# Mutating a minibinder against a nucleotidyltransferase-like protein

The target is a nucleotidyltransferase-like protein from Sphingobacteriaceae, possibly a single domain of it.

Target sequence: MNIVFDEDTGLLVVGEHRLALDKFEEIFAHNEHRRYIFERFGKLLEIFKQISCSHIYVDGSFVTKKPRPNDIDVCWHKDEDREKRNIQLETLFKICPELILLNDAGNRKLIQDQFCADVFPANTTEGASGLMFKDFFQRDKNTNQAKGIIIIDLP

Starting binder sequence: QRSAEDDKEMRKAMKLLRKYLKEHRKKKAAAAAAGVDPFSSSSSPKVLTFEQKIILKFIQLMFDNQ

Computed backbone of the complex, before any changes:
Amino acid sequence: MNIVFDEDTGLLVVGEHRLALDKFEEIFAHNEHRRYIFERFGKLLEIFKQISCSHIYVDGSFVTKKPRPNDIDVCWHKDEDREKRNIQLETLFKICPELILLNDAGNRKLIQDQFCADVFPANTTEGASGLMFKDFFQRDKNTNQAKGIIIIDLP
Amino acid sequence: QRSAEDDKEMRKAMKLLRKYLKEHRKKKAAAAAAGVDPFSSSSSPKVLTFEQKIILKFIQLMFDNQ
Repeated sequence: MNIVFDEDTGLLVVGEHRLALDKFEEIFAHNEHRRYIFERFGKLLEIFKQISCSHIYVDGSFVTKKPRPNDIDVCWHKDEDREKRNIQLETLFKICPELILLNDAGNRKLIQDQFCADVFPANTTEGASGLMFKDFFQRDKNTNQAKGIIIIDLP
Repeated sequence: QRSAEDDKEMRKAMKLLRKYLKEHRKKKAAAAAAGVDPFSSSSSPKVLTFEQKIILKFIQLMFDNQ
């Protein structure tokens, strides 16, 4: 579907914008710099597939008009069924435990170096705000304006 | 309200998790310095140690309460 930006701010208009991965790539990986980030992000997507993550949220400068964003900001949805979520967490602990304790600077640096990404659990509460991370990131940090977010379903 | 025993167990579990992650980061950094992809493969344990099972249980409980 069509993606709309605010022409003055370059931010996604408010709302959840659901895209297939190939459409996301077409819209946002449109130059050499962004293609590099997207290719590294593809390695992170393989981790999310291994833990049976149903969908992710994408925000930050990568989903703006900025020509050279530094990275891609991602929230992953943890399964709401306790038994399935515990299996997700066990698998994640075995393959990429850095993603579990994300407020640790060493873990975030490792994830940024390898995947060009900053990653949070979408349906977990951000402590200072009381919002889930997926909602916390629908507000621009600098202007406090509401903004949109991308959703990508995973197979 | 949490008891003093519950607080002690949470601090112990968090300490174990931080230790595990620090050691894990060191292993991945050493692999990268040697030219090995730190996210490929065979560095993942198939069988968790007893200490790692304690850590995992703590992680699972942490996400139950969020």

All structures and effects on binding described here were computed, and none has been tested experimentally.

## Phe39Tyr/Asp64Ala

The Phe39Tyr/Asp64Ala mutant's predicted affinity was about that of its parent, the starting binder, which was kept. In the binder's loop, Tyr39 preserved the packing against target Cys96, Gln114 and Phe115 and added a hydrogen bond to Glu98. Ala64, in the second helix, gave up salt bridges to target Arg82 and Arg85. Gain and loss may have cancelled.

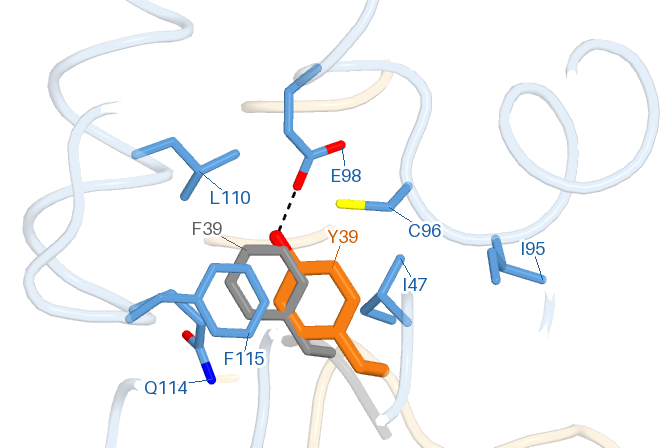
Phe39Tyr near target Cys96, Glu98, Gln114 and Phe115, with the old side chain gray, the new one orange and target residues blue. The close-ups each come from a single predicted structure, whose polar contacts are dashed; some don't hold up in repeat predictions, and the text doesn't count them.

## Gln60His/Phe63Met

Gln60His/Phe63Met weakened predicted affinity and was discarded. In the binder's second helix, Gln60 had hydrogen-bonded to the backbone of target Asn86 and packed against Asn86 and Leu89; histidine kept only the Asn86 packing. Phe63 had touched target Lys78, Leu89 and Pro121, whereas methionine reached only Leu89. Either loss could have been responsible.

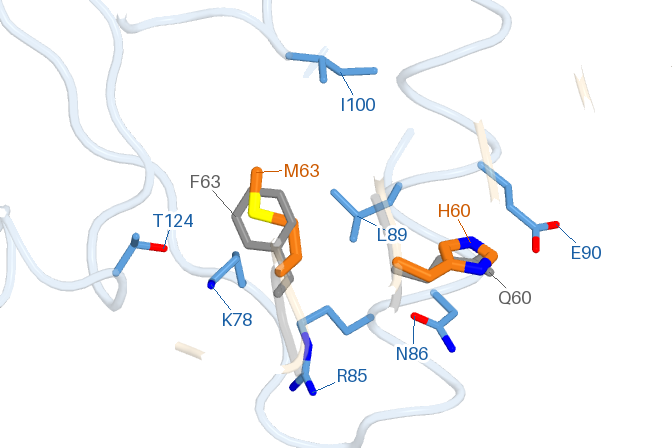
Gln60His and Phe63Met near target Lys78, Asn86 and Leu89.

## Leu48Glu/Ile55Leu

Modeling suggested that Leu48Glu/Ile55Leu hardly affected recognition of the target, so the parent stayed. Binder loop residue 48 traded packing against target Phe93 and Lys94 for a salt bridge to Lys94, while bringing its negative charge close to Glu90. The bridge perhaps offset both costs. Binder Leu55 lay against Phe93 as isoleucine had.

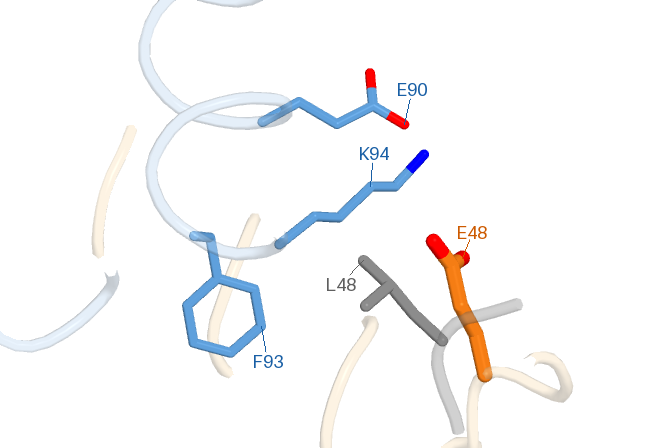
Leu48Glu beside target Glu90, Phe93 and Lys94.

## Arg18Lys/Lys28Arg

With Arg18Lys/Lys28Arg, binding was expected to improve, and this mutant became the parent. Both sites lie in the binder's first helix. Position 18 only grazed target Leu101 before and after. Arg28 kept lysine's salt bridge to target Glu98 and added a hydrogen bond to the Ile95 backbone. Arginine's branched tip can serve several partners, making it the likelier contributor, though it was not tested alone.

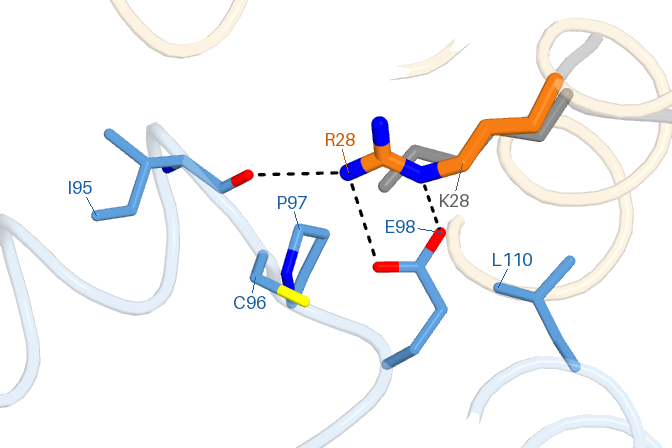
Lys28Arg near target Ile95 and Glu98.

## Lys46Gln/Phe63Tyr

Lys46Gln/Phe63Tyr appeared to match the parent in computed affinity and was not adopted. Binder loop residue 46, formerly just brushing target Lys94, now packed against it and made a backbone hydrogen bond. Tyr63 kept target Lys78 and Leu89, exchanging the Pro121 contact for a hydrogen bond to the Ile100 backbone. Additional hydrogen bonds need not pay, since they replace bonds to water.

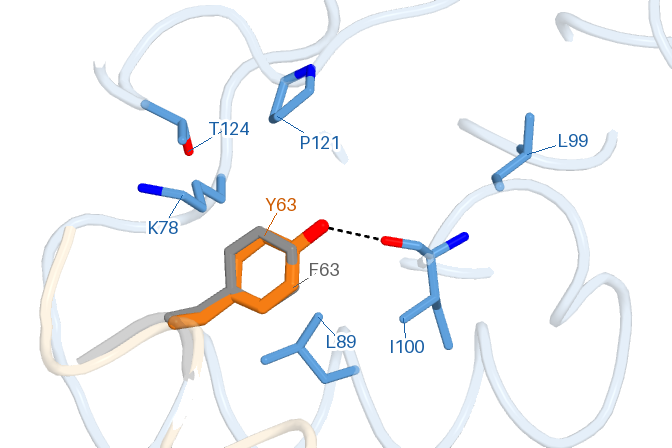
Phe63Tyr among target Lys78, Leu89, Ile100 and Pro121.

## Leu56Glu/Gln60Arg

Leu56Glu/Gln60Arg sharply lowered predicted affinity and was dropped. Leu56, in the binder's second helix, had packed against target Glu90 and Phe93; glutamate lost both contacts and set a like charge beside Glu90. Arg60 lost the hydrogen bond to target Asn86 and the packing on Leu89. Disrupting adjacent helical turns probably compounded the damage.

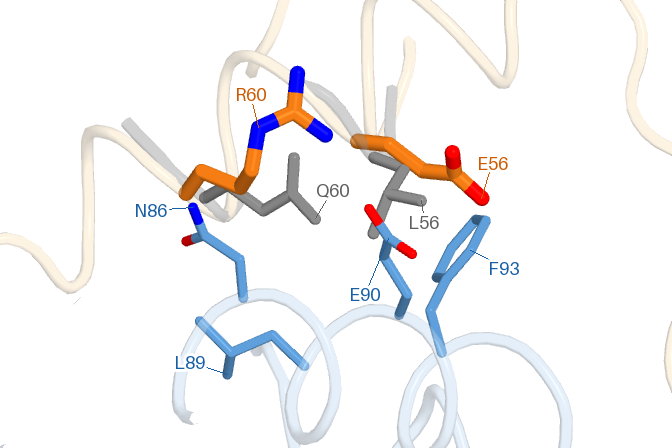
Leu56Glu and Gln60Arg facing target Asn86, Leu89, Glu90 and Phe93.

## Phe39Tyr/Asp64Gly

The model indicated that Phe39Tyr/Asp64Gly hindered recognition, and the parent was retained. Binder Tyr39 again hydrogen-bonded to target Glu98, while Gly64 lost the salt bridges to target Arg82 and Arg85. Alanine had lost them too without a net penalty, so glycine's tendency to destabilize helices may have mattered, although the parent also differed.

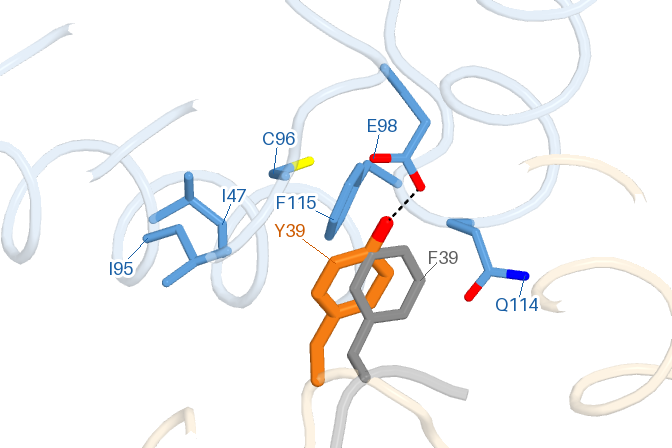
Phe39Tyr near target Cys96, Glu98, Gln114 and Phe115.

## Lys18Tyr/Phe39Leu

Taking on Lys18Tyr/Phe39Leu cost the binder predicted affinity, so neither mutation was kept. Binder Tyr18 packed more fully against target Leu101, but Leu39 held only Phe115 and let go of Gln114. Binder Arg28 also lost its packing against target Glu98. Leucine may have been too small for a site that accommodated aromatic rings.

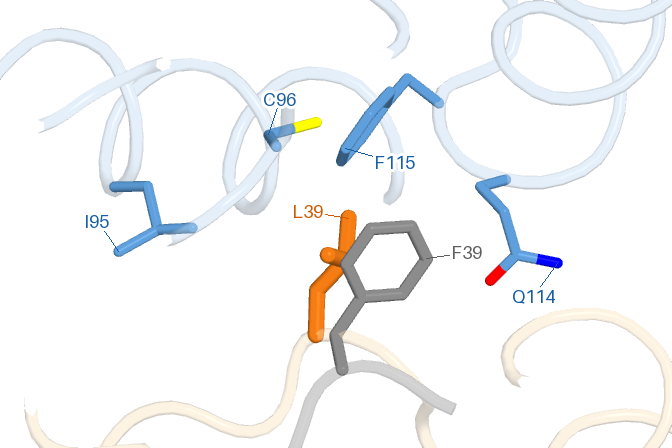
Phe39Leu near target Gln114 and Phe115.

## Ile55Val/Gln66Met

For Ile55Val/Gln66Met, modeled affinity seemed essentially unchanged, and the parent stood. The smaller Val55 still reached target Phe93, and Met66, at the binder's C-terminus, rested against target Thr124 as glutamine had. Both positions apparently allowed some variety.

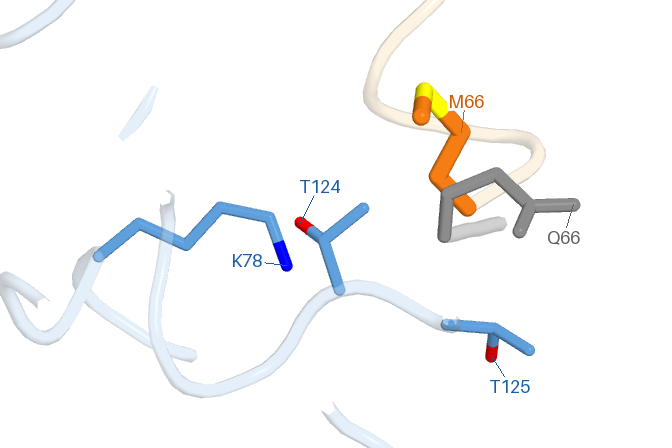
Gln66Met beside target Lys78 and Thr124.

## Lys46Glu/Gln60Asn

Lys46Glu/Gln60Asn reduced computed affinity and was set aside. Binder residue 46 barely reached target Lys94 with either charge. Asn60 carries glutamine's amide on a shorter stalk, and it lost the hydrogen bond to target Asn86 and the Leu89 contact. Binder Leu56 also slipped off target Phe93. Position 60 seemed to need the right length as well as the right chemistry.

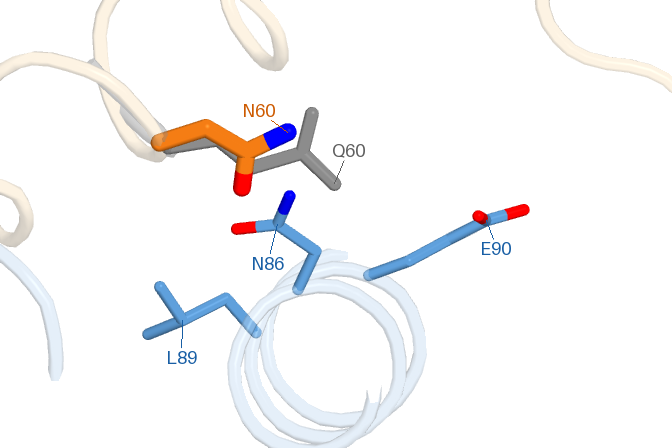
Gln60Asn near target Asn86 and Leu89.

## Pro38Thr/Gln52Tyr

Modeling pointed to poorer recognition with Pro38Thr/Gln52Tyr, which was not carried forward. Binder loop residue 38 remained marginal to target Gln114. Tyr52, in the second helix, kept the contact with target Phe93 and added a hydrogen bond to Glu90. However, binder Arg25, Arg28 and Leu48 each lost packing, suggesting that the bulkier ring or the loss of proline's rigidity disturbed the wider fit.

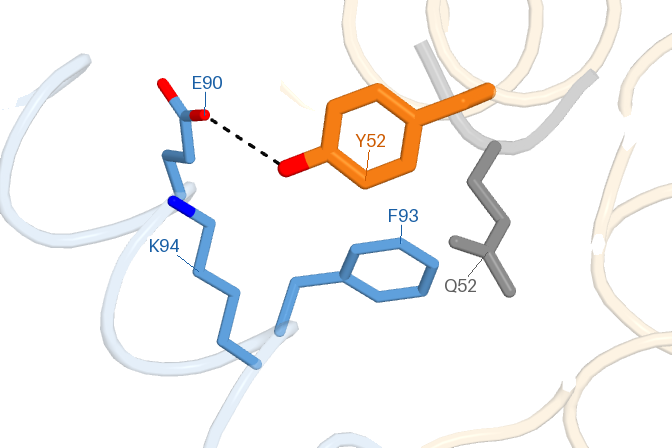
Gln52Tyr beside target Glu90 and Phe93.

## Tyr20Ala/Leu61Gln

A binder carrying Tyr20Ala/Leu61Gln was expected to bind less well, and the parent remained. Tyr20, in the first helix, had covered target Phe93 and Pro97; alanine made no lasting contact. Binder Leu61 had only skimmed target Arg82 before glutamine lost touch altogether, so removing the ring was the more plausible cause.

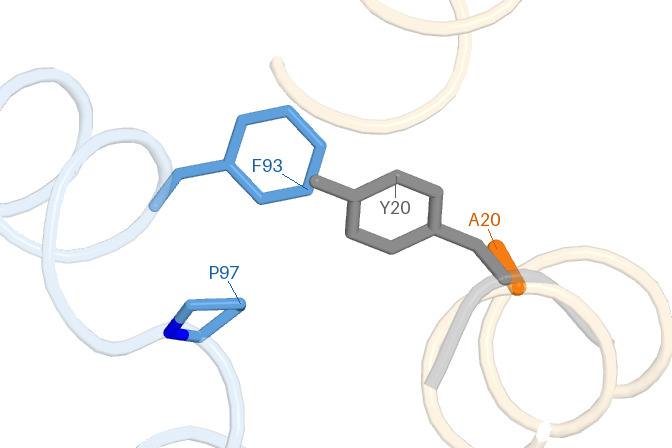
Tyr20Ala opposite target Phe93 and Pro97.

## Ser42Phe/Ile59Phe

The Ser42Phe/Ile59Phe mutant's predicted affinity fell below the parent's, and it was discarded. Phe42 gave the binder's loop a new contact with target Ile95. In the second helix, however, Ile59 had fitted against target Leu89, Phe93 and Ile100, and phenylalanine kept only Ile100. Shape apparently mattered more there than hydrophobic bulk.

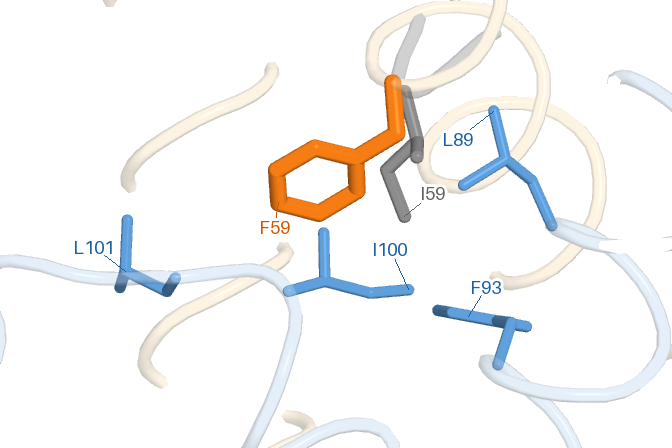
Ile59Phe among target Leu89, Phe93 and Ile100.

## Leu17Phe/Ser44Ala

Leu17Phe/Ser44Ala raised predicted affinity and became the parent. In the binder's first helix, Leu17 had touched only target Leu101, whereas phenylalanine also spanned Phe93, Pro97 and Ile100. In the loop, Ala44 packed against target Lys94 where this parent's serine had made no stable contact. Binder Tyr20 and His24 gained hydrogen bonds to the target backbone, though polar contacts with target Glu98 and Asp104 were lost. Fuller coverage of the hydrophobic patch probably helped, but the mutations were not separated.

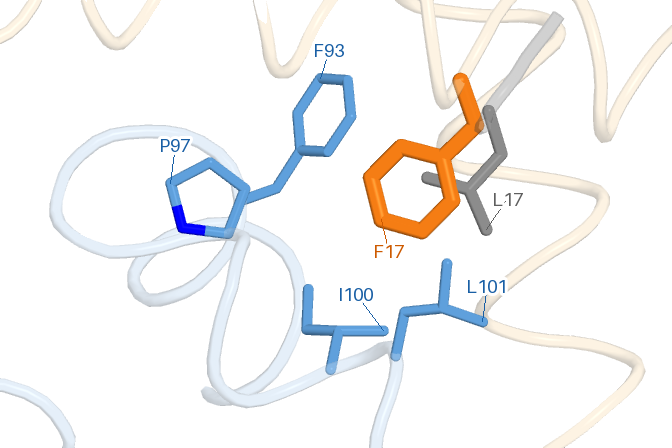
Leu17Phe against target Phe93, Pro97, Ile100 and Leu101.

## Leu48Gln/Leu61Tyr

In the model, Leu48Gln/Leu61Tyr impaired recognition, so the parent was kept. Binder residue 61 made no lasting contact in either form. Gln48 lost leucine's packing against target Phe93 and Lys94, and the newly gained backbone hydrogen bonds of binder Tyr20 and His24 disappeared. Unlike the earlier glutamate, neutral glutamine could offer no compensating salt bridge, which may explain the difference.

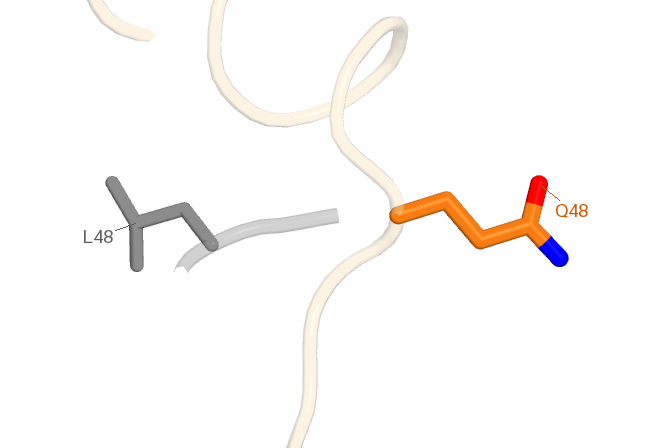
Leu48Gln, with the old binder superimposed on the new pose and no target residue near enough to draw.

## Pro45Glu/Leu56Glu

Introducing Pro45Glu/Leu56Glu led to a predicted loss of binding, and the mutant was dropped. Binder loop residue 45 lost its faint contact with target Lys94. Glu56 kept its packing against target Glu90 and Phe93 this time, but again placed a negative charge near Glu90. Repulsion fits both Glu56 mutants, though losing proline may also have loosened the loop.

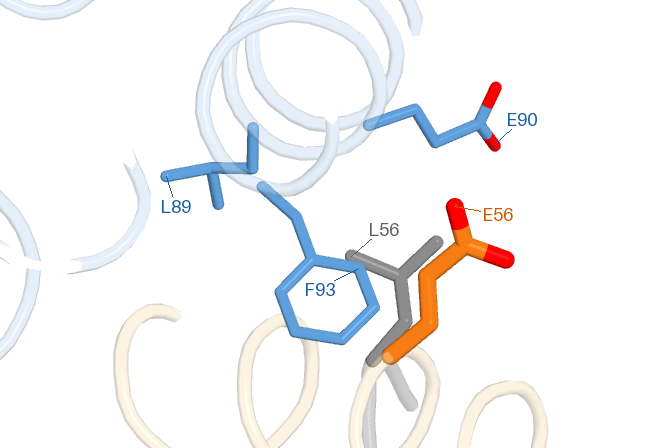
Leu56Glu beside target Glu90 and Phe93.

## Leu21Ile/Ser41Leu

Leu21Ile/Ser41Leu showed higher computed affinity than the parent and replaced it. Ile21, in the binder's first helix, kept target Pro97 and Glu98 and regained Leu101. In the loop, Leu41 gave up serine's side-chain hydrogen bond to target Gln50 but kept the backbone one, and newly packed against Thr91, Lys94 and Ile95. Both mutations extended nonpolar contact, and either could have contributed.

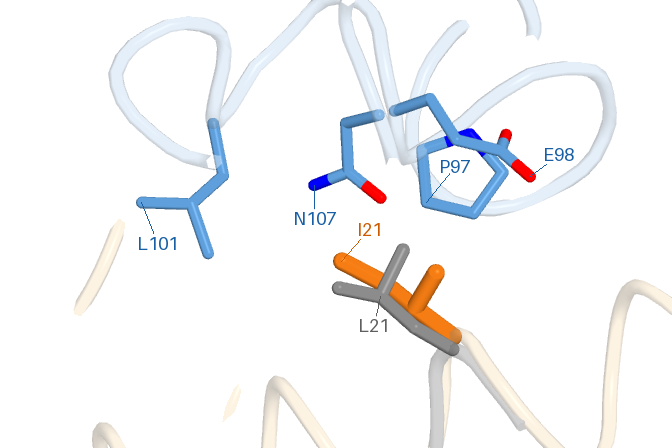
Leu21Ile against target Pro97, Glu98 and Leu101.

## Pro38Leu/Phe63Tyr

Pro38Leu/Phe63Tyr left predicted affinity roughly as it was and was not adopted. Binder Leu38 only brushed target Lys94 and Ile95. Tyr63 retained target Lys78 and Leu89 while losing Ile100. As before, tyrosine seemed an acceptable substitute with no evident advantage.

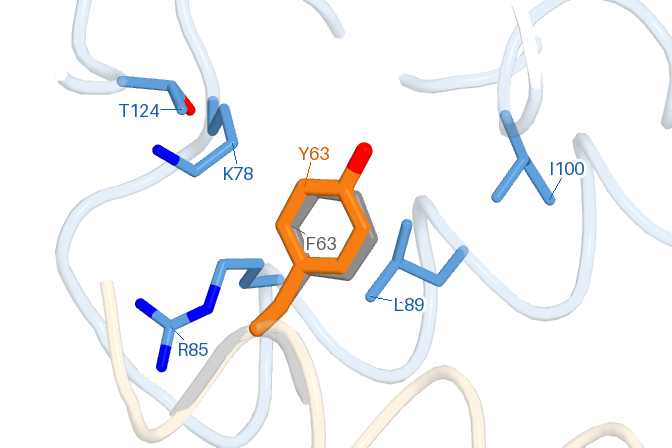
Phe63Tyr near target Lys78, Leu89 and Ile100.

## Tyr20Leu/Phe63Met

Modeling suggested that Tyr20Leu/Phe63Met weakened recognition, and the parent was retained. Binder Leu20 scarcely reached target Phe93, losing tyrosine's hydrogen bond to that residue's backbone and its packing on Pro97. Met63 lost target Lys78 and Ile100, again holding only Leu89. Neither aliphatic side chain appeared to replace a ring's broad surface.

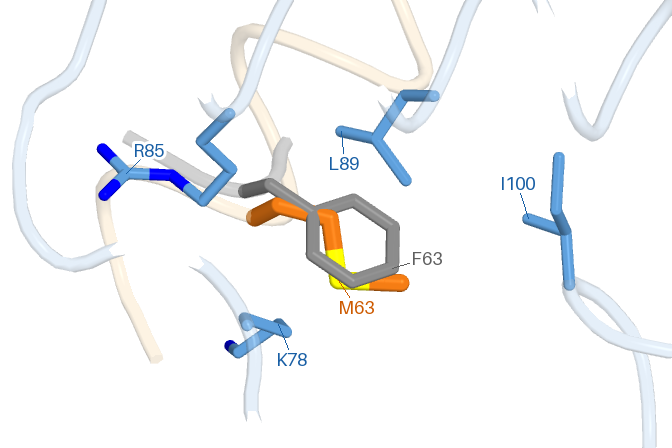
Phe63Met near target Lys78, Leu89 and Ile100.

## The resulting binder

The best design carried Leu17Phe/Arg18Lys/Leu21Ile/Lys28Arg/Ser41Leu/Ser44Ala. It was predicted to bind far better than the starting binder, and its interface was modeled with confidence.

Final binder sequence: QRSAEDDKEMRKAMKLFKKYIKEHRKKRAAAAAAGVDPFSLSSAPKVLTFEQKIILKFIQLMFDNQ

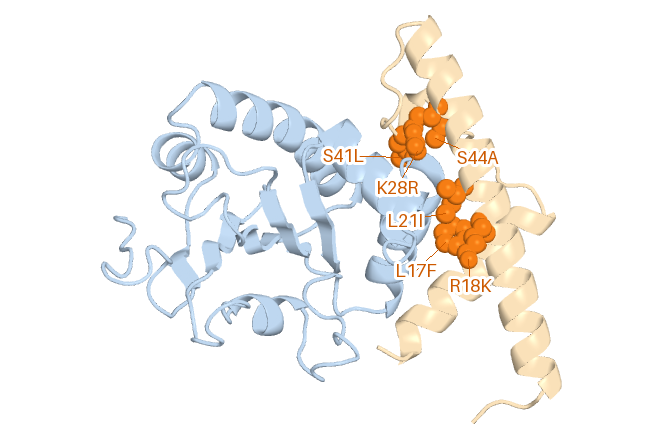
The final complex, with the target pale blue, the binder pale orange and side chains that differ from the start shown as orange spheres.

## What the target wants from a binder

Because mutations came in pairs, preferences at single positions remain inferences. The predictions favored close coverage of the target's hydrophobic patch at Leu89, Phe93, Pro97, Ile100 and Leu101. The binder supplied this with rings at Phe17 and Tyr20 and branched aliphatic side chains at Ile21, Leu48, Leu56 and Ile59, while position 55 accepted isoleucine, leucine or valine. Aromatic residues were also favored at binder position 39, against target Gln114 and Phe115, and at 63, against Lys78 and Leu89. Binder Leu41 and Ala44 added nonpolar packing around target Lys94.

Among polar contacts, the predictions favored binder Gln60 for reaching the target's Asn86 backbone and Arg28 for pairing with target Glu98. Binder Asp64 complemented target Arg82 and Arg85, although a mutant with alanine there held level.

The predictions argued against a negative charge at binder position 56, replacing Gln60, removing the rings at 20, 39 or 63, a bulky ring at 59, neutral glutamine at 48 and glycine at 64. Extra hydrogen bonds seemed to offer little where existing packing was lost.